The target is a bacterial O-acetyl-ADP-ribose deacetylase, an enzyme that removes the acetyl group from O-acetyl-ADP-ribose.

Target sequence: MITVRKGDITREDTEAIVNAANTGLKGGGGVDGAIHRAAGPGVMDECRRIGRCPTGEAVITGSGRLRAKKIIHTVGPIWRGGGQHEPELLQSAYRNSFKLARENGIRSISFPAISTGVYGYPKKEAAGIAVRVGYEFEKDFDEIRFICFSDEDLKIYQEILNNR

The starting design is a 92-residue minibinder: DEFMKRALAVGERVKEKVNLSEDEKTLVEAIFPQLSQKLRKKEPNITFEEFDKKMEKYYKEVTKIAEKGLLKKFFSQSDPQSNKRLDKMVSL

Backbone model:
């Protein structure tokens, strides 16, 4: 089942949440900062041991103090106009997150928007990729949630889901 | 795309000017492509000379933010407020 809602990903009760990370796994602002603050320092210690996560790839850690049991850190592309394989890289970030979750026995997962902040991926196109990859993995999971920060984002995801 | 090449070069100048962490370098690498695209959307007939003048203004502002250690506070991969801050820079 694929759902969308407005909310705070750090409060999600799915077995895993996804973090929009950077390649250095160094934390940051936005969702990344919120996740690390809520989880506590143990997750950053795990990120440090992993070292790096290339764009389009995903890694998994524990969750510290979060309700979720695991965090999947993935890195979406910086949007540079669309001619640098950004759609394929964003698709890969979602696919590798789902694959890693499945390999770890995770049956419920919550995603933030990936690449749509300062990385600049156009919101409608990014949501389209997210939902299409969600459909590819729908049978492997009990629940797939897309967690939106804003009413604008929520409306975009709802329209895409309604037009299935 | 020549405008994009010019914008990326400005981002490299920020990274040369300020000793940045790897995650801060990534933010700089994201900022200038977005400024280029937003500027060109606002001014679709902009000349390279006018573009370079605007990029120099953005260089100075981003460098100042970077020197104060504020890049991660103001910009993130997934924070919608980052887009509003970039829009404000282009409007000025």
């Amino acid at each position: 089942m694929i759902t969308v809602r407005k909310g705070d990903i750090t409060r999600e009760d799915t077995e895993a949440i996804v973090n929009a990370a950077n390649t250095g796994l160094k934390g940051g602002g936005g969702v990344d900062g919120a996740i690390h603050r809520a989880a506590g320092p143990g997750v950053m210690d795990e990120c440090r041991r992993i070292g790096r996560c290339p764009t389009g790839e995903a890694v998994i850690t524990g969750s510290g103090r979060l309700r979720a049991k695991k965090i999947i850190h993935t890195v979406g592309p910086i949007w540079r106009g669309g001619g640098q394989h950004e759609p394929e890289l964003l698709q890969s970030a979602y696919r590798n997150s789902f694959k890693l979750a499945r390999e770890n026995g995770i049956r419920s997962i919550s995603f933030p928007a990936i690449s749509t902040g300062v990385y600049g991926y156009p919101k409608k196109e990014a949501a389209g990729i997210a939902v299409r990859v969600g459909y590819e993995f729908e049978k492997d999971f009990d629940e797939i949630r897309f967690i939106c920060f804003s009413d604008e984002d929520l409306k975009i995801y709802q329209e895409i889901l309604n037009n299935r | 795309d020549e405008f994009m090449k010019r914008a990326l070069a400005v981002g490299e100048r920020v990274k040369e000017k300020v000793n940045l962490s790897e995650d801060e370098k990534t933010l700089v690498e994201a900022i200038f492509p977005q400024l280029s695209q937003k500027l060109r959307k606002k001014e679709p007939n902009i000349t390279f000379e006018e573009f370079d003048k605007k990029m120099e203004k953005y260089y100075k502002e981003v460098t100042k933010i970077a020197e104060k250690g504020l890049l991660k506070k103001f910009f993130s991969q997934s924070d919608p407020q980052s887009n509003k801050r970039l829009d404000k820079m282009v409007s000025l």

The site is made mostly of target loops: a glycine-rich stretch from A21 to G30, a segment from I78 to G81, and another from S115 to G120, with R52 and F149 also contributing. The binder meets it mainly with its second helix, its fifth helix and the loop leading into the fifth. All structures and effects described here come from computation, with outcomes judged by interface scores rather than by experiment.

In round 1, what happens with Q to R at position 37, in the binder's second helix?

Result: Predicted affinity is essentially unchanged, and the starting design remains the running best. Glutamine hydrogen-bonds to target W79, whereas arginine only grazes target G120. Elsewhere, binder Q34 gains a hydrogen bond to the target backbone and binder N83 loses one. The bond to W79 appears dispensable.

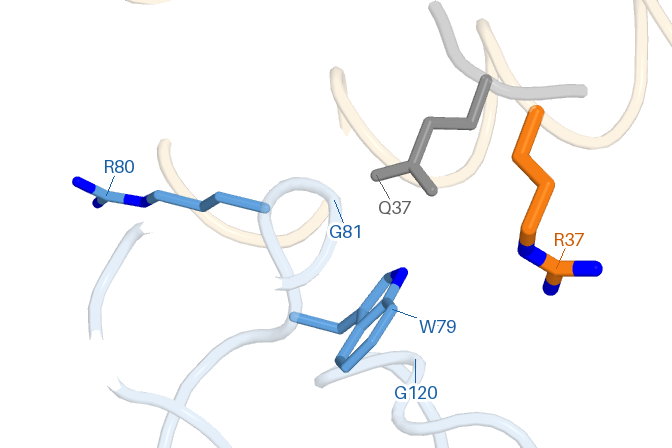
Q to R at position 37 near target W79, R80, G81 and G120, with the old side chain in gray, the new one in orange and target residues in blue. The close-ups each come from a single predicted structure, whose polar contacts are dashed; only those that persist from model to model count as bonds in the text.

How does the design respond in round 2 to S to I at position 78, in the loop before the fifth helix?

Result: It scores far below the running best, and the edit is dropped. Serine touches target V31 and hydrogen-bonds to its backbone. With isoleucine, the binder cannot be placed reliably, so there are no new contacts to read. A bulky, branched side chain may not fit this loop, though that is only an inference.

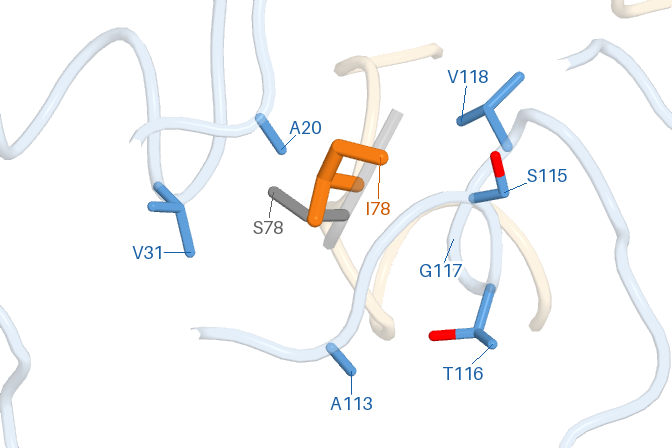
S to I at position 78, with target A20, V31, A113 and S115 to V118.

Round 3 tries P to V at position 33, in the second helix. What follows?

Result: The modelled interface improves, and this becomes the running best. Both residues lie against target R80, but now binder E29 forms a salt bridge with that arginine and binder Q37 touches it too. Binder K72 reaches target G28, while binder M4 and S78 lose their contacts. Proline lacks the backbone NH that a helix normally uses, so valine may let this helix settle better while keeping a nonpolar surface against R80.

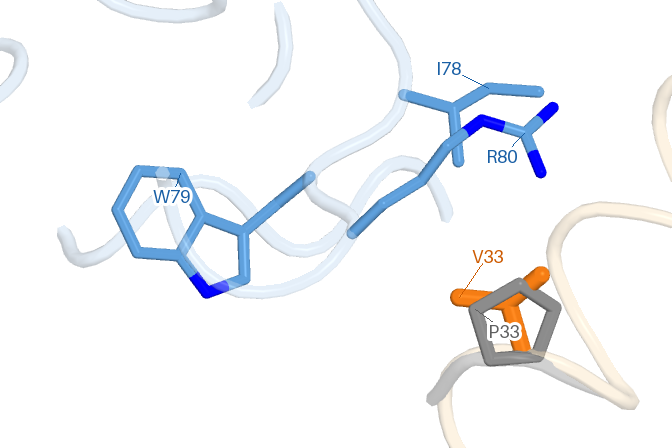
P to V at position 33, beside target I78, W79 and R80.

What does A to I at position 30, also in the second helix, do in round 4?

Result: The design is predicted to bind much worse and is set aside. Isoleucine touches the same hydrophobic target residues as alanine: I78, V118 and Y119. Around it, however, binder D23, V33 and K72 lose contacts with target K26, R80 and G28, respectively. The likely reading is that alanine already fills the space and a larger group wedges the helix away.

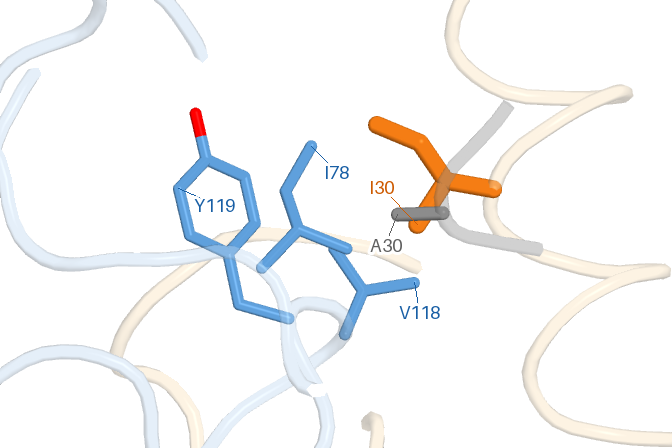
A to I at position 30, among target I78, V118 and Y119.

Round 5 combines Q to E at position 37, P to V at position 80 and L to G at position 86, the latter two in the fifth helix. How does the set fare?

Result: Predicted affinity is much lower, so none is kept. Glutamate gives up the hydrogen bond to the backbone of target W79. Valine retains proline's contact with target F149 and adds G30 and V31, while glycine loses leucine's faint touch on target V118. Binder S82 and N83 also lose contacts, and binder D79 pairs with target K123 but approaches the like-charged D153. Glycine could loosen the helix, but no single edit can be blamed.

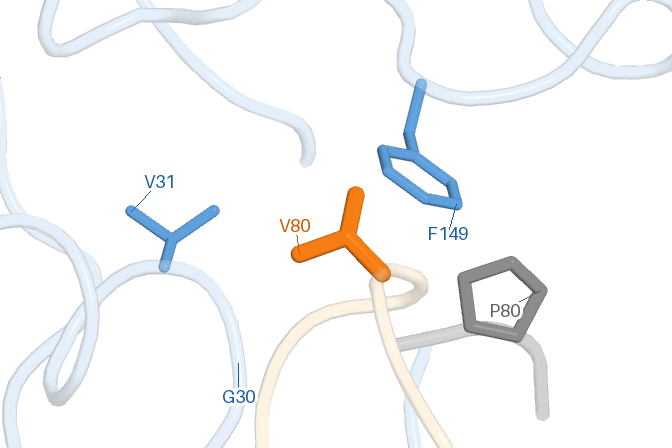
P to V at position 80, near target G30, V31 and F149, with the old binder laid onto the new pose.

What comes of round 6, with M to L at position 4, Q to R at position 37 and Q to S at position 77?

Result: This variant scores above the running best and replaces it, carrying all three edits forward. Position 4, in the first helix, has no lasting target contact before or after. Arginine rests against target W79 in place of a hydrogen bond. In the loop, serine gives up glutamine's bonds to target A20 and A21, but its backbone bonds to target Y119 as well as T116 and G117. Binder I31 also meets target V118. A smaller residue may help the two backbones pair, although the gain cannot be assigned to one edit.

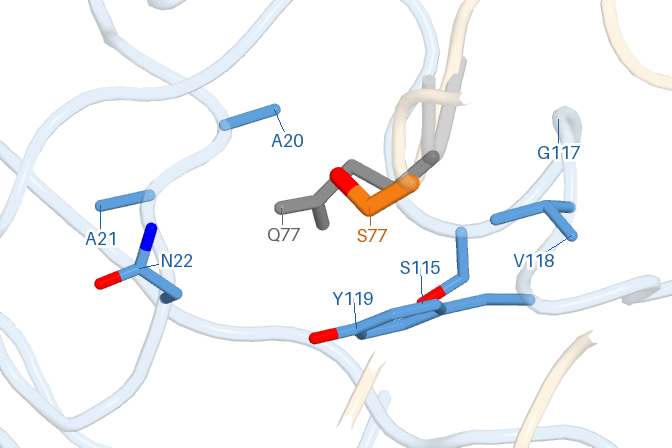
Q to S at position 77, with target A20 to N22, S115 and G117 to Y119.

In round 7, what is the effect of D to N at position 23, early in the second helix?

Result: The design scores about level with the running best, which stays. Aspartate touches target N22 and K26. Asparagine leaves K26 but hydrogen-bonds to N22 and to the backbone of target G27. The exchange looks even, suggesting that a negative charge is not required here.

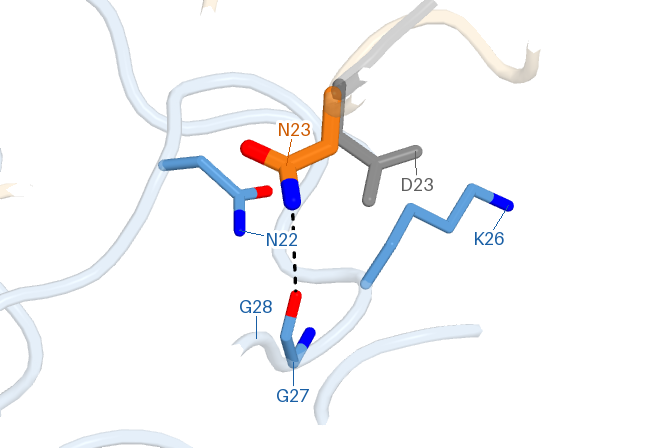
D to N at position 23, near target N22, K26, G27 and G28.

Round 8 applies A to I at position 30 to the current running best. What happens in this setting?

Result: The modelled interface deteriorates sharply, and alanine stays. Isoleucine again keeps the contacts with target I78, V118 and Y119, while its neighbours pay: binder D23, T26 and I31 come away from target N22, Y119 and V118, respectively. New backbone-directed bonds from binder S78 and N83 do not compensate. The repeat strengthens the inference that space here is tight.

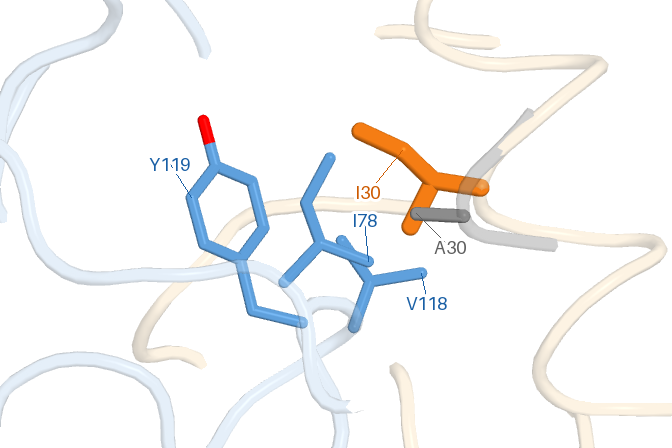
A to I at position 30, with target I78, V118 and Y119 around it.

How does Q to Y at position 34, in the second helix, fare in round 9?

Result: It is inferior by the score and is not kept. Glutamine hydrogen-bonds to the backbones of target W79 and Y119, bridging two loops. Tyrosine preserves only the contact with target G120. A flexible amide probably suits these exposed backbone groups better than a rigid ring does.

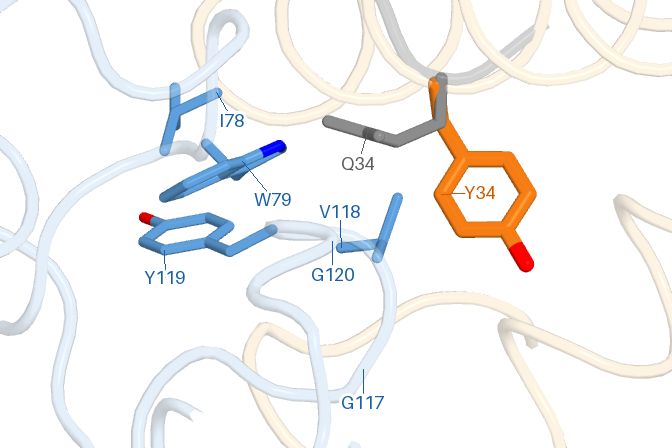
Q to Y at position 34, with target I78, W79 and G117 to G120.

Round 10 brings together D to N at position 23, L to Y at position 27 and P to K at position 80. What is the outcome?

Result: Predicted affinity falls a long way, and all three are discarded. Asparagine behaves as in round 7. Tyrosine, in the second helix, makes fuller contact with target V118 than leucine does and bonds to the backbone of target G29. Lysine loses proline's contact with target F149, and binder K72 and S77 lose backbone bonds to target G29 and T116. Since the asparagine is neutral alone, suspicion falls on the other edits or the combination.

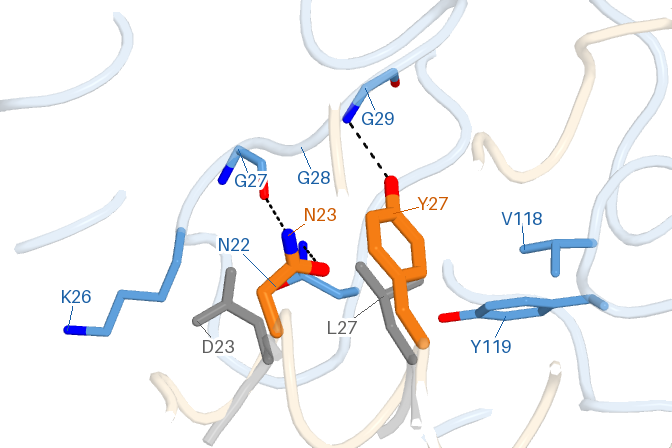
D to N at position 23 and L to Y at position 27, near target N22, K26 to G29, V118 and Y119.

What does round 11 show for L to Y at position 8, in the first helix?

Result: Predicted affinity holds about steady, and the running best is unchanged. Leucine only brushes target R80, whereas tyrosine hydrogen-bonds to it. Binder I31, meanwhile, loses touch with target V118. The new bond may be offset by that loss, or be too exposed to water to matter.

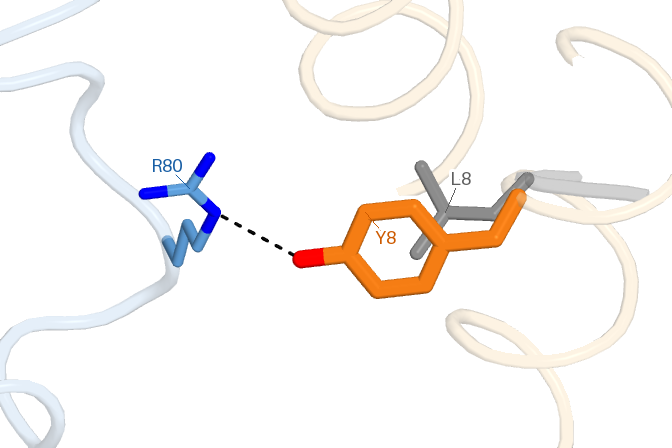
L to Y at position 8, beside target R80.

Round 12 makes the edit S to D at position 21, in the loop just before the second helix. How does it turn out?

Result: The design is predicted to bind better and becomes the running best. Serine has no consistent target contact, but aspartate lies against target K26. Next door, binder E22 now hydrogen-bonds to target T23 and touches G24 and R52. A negative charge plausibly suits this positive patch, and aspartate may also steady the start of the helix.

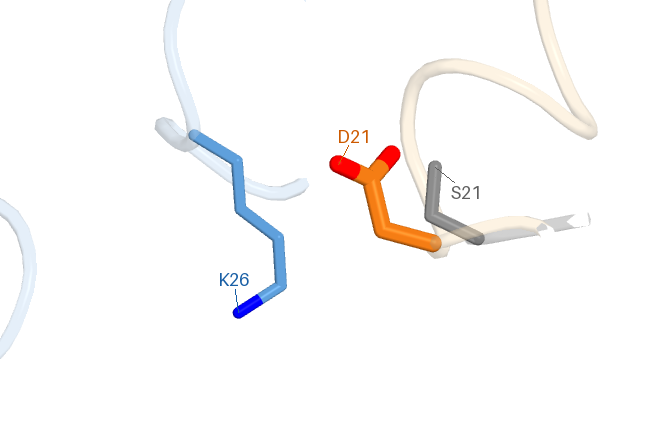
S to D at position 21, beside target K26.

In round 13, what follows from S to T at position 82, in the fifth helix?

Result: The variant scores below the running best and is dropped. Serine fits against target G117 and V118, while threonine keeps only V118. Farther away, binder E22 loses contact with target R52. The extra methyl group may prevent a close approach to the target loop.

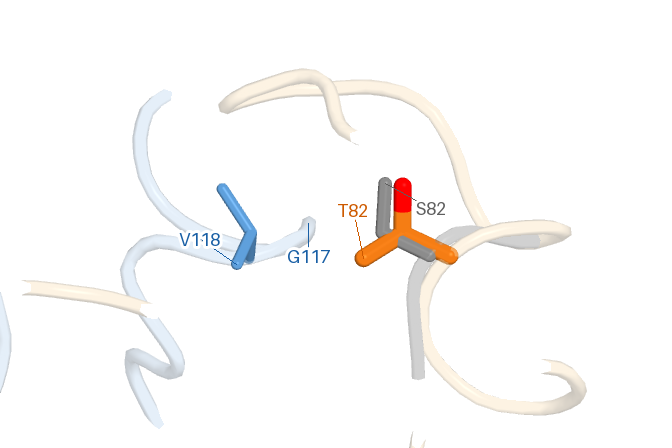
S to T at position 82, next to target G117 and V118.

What about K to H at position 72, in the fourth helix, in round 14?

Result: The modelled interface deteriorates markedly, so lysine is retained. Lysine runs along target G27 and G28, hydrogen-bonds to the backbones of K26 and G27, and pairs its own backbone with G29. Histidine merely touches G29, and binder D21 and E22 lose contacts too. A glycine-rich loop offers mainly backbone, and a long side chain ending in an amine seems well suited to reaching its carbonyls.

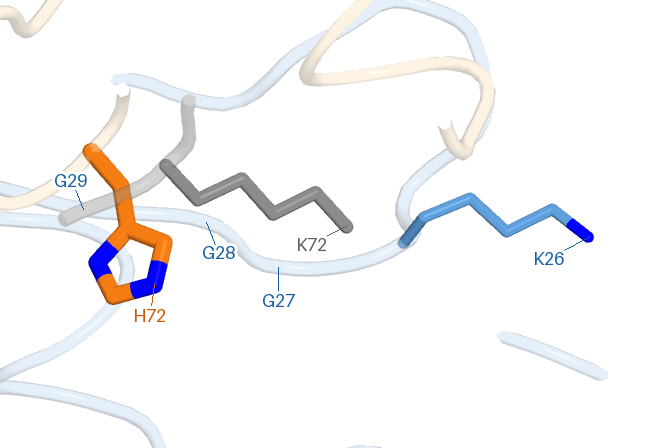
K to H at position 72, along target K26 to G29.

Round 15 tests E to W at position 22, at the start of the second helix. How does it compare?

Result: It is far inferior by the score and goes no further. Tryptophan still touches target G24 and R52, but loses glutamate's hydrogen bond to T23 and salt bridge with R52. Binder D21 also leaves target K26, and binder D23 loses its bonds to the backbone of target L25 and K26. The large ring may disturb this whole polar corner.

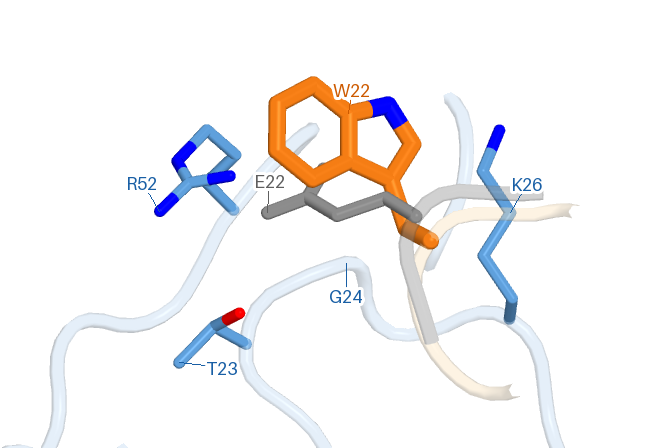
E to W at position 22, with target T23, G24, K26 and R52.

What happens in round 16 with E to D at position 22, R to L at position 37 and F to P at position 75?

Result: The design is predicted to bind about as well as the running best, and the edits are not adopted. The shorter aspartate loses glutamate's contacts, and leucine keeps target R80 but not W79. In the loop, proline touches target G29 and G30 and bonds through its backbone to V118, whose side-chain contact passes from binder F75 to F74. Gains may mask losses here. Still, E22's contacts can be lost without a net penalty, which hints that bulk contributes to the tryptophan result.

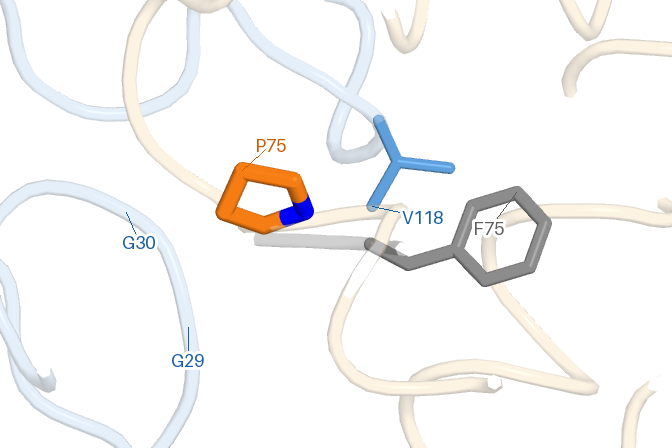
F to P at position 75, near target G29, G30 and V118.

In round 17, how does the design take A to R at position 30?

Result: It scores far below the running best, and the edit is rejected. Alanine nestles among target I78, V118 and Y119, whereas the arginine variant yields no trustworthy placement. A long, charged side chain would be hard to house in this hydrophobic spot, consistent with the crowding inferred for isoleucine.

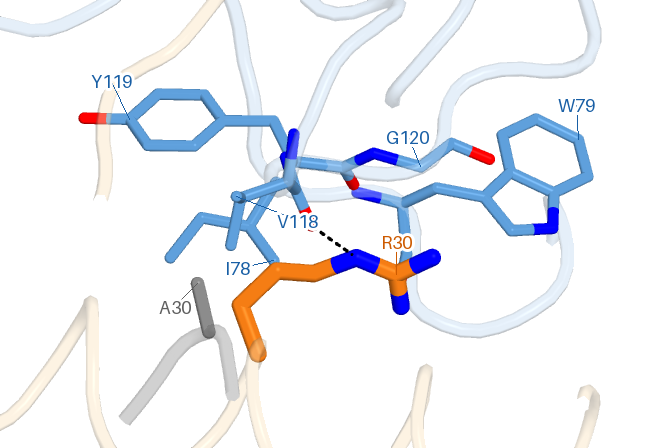
A to R at position 30, with target I78, W79 and V118 to G120.

The overall best is the design from round 12, which scores far above the start and has a confidently predicted interface. It carries M to L at position 4, S to D at position 21, P to V at position 33, Q to R at position 37 and Q to S at position 77.

Final sequence: DEFLKRALAVGERVKEKVNLDEDEKTLVEAIFVQLSRKLRKKEPNITFEEFDKKMEKYYKEVTKIAEKGLLKKFFSSSDPQSNKRLDKMVSL

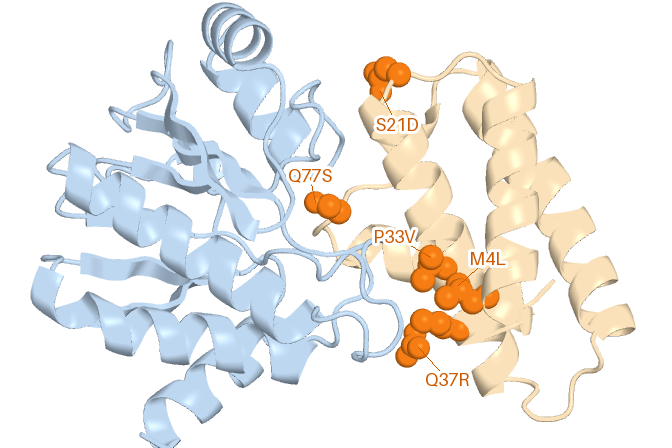
The whole final complex, with the target in pale blue, the binder in pale orange and the side chains that differ from the start as orange spheres.

What does this target want from a binder? The predictions favor a close-fitting helix with alanine at binder position 30 against target I78, V118 and Y119, valine rather than proline at 33 beside target R80, and glutamine at 34 to bridge the target's loop backbones. Along the glycine-rich loop, they favor lysine at binder position 72 and aspartate at 21, with compact polar residues at 22 and 23. Binder positions 76 and 77 pair backbone to backbone with target V118 and G117, and small serines are preferred at 78 and 82. Serine at 77 and proline at 80, which meets target F149, belong to the best design but are never tested alone. Position 37 appears tolerant.

The predictions chiefly argue against added bulk at binder positions 22, 30, 78 and 82, and against rings in place of the flexible hydrogen-bonding side chains at 34 and 72.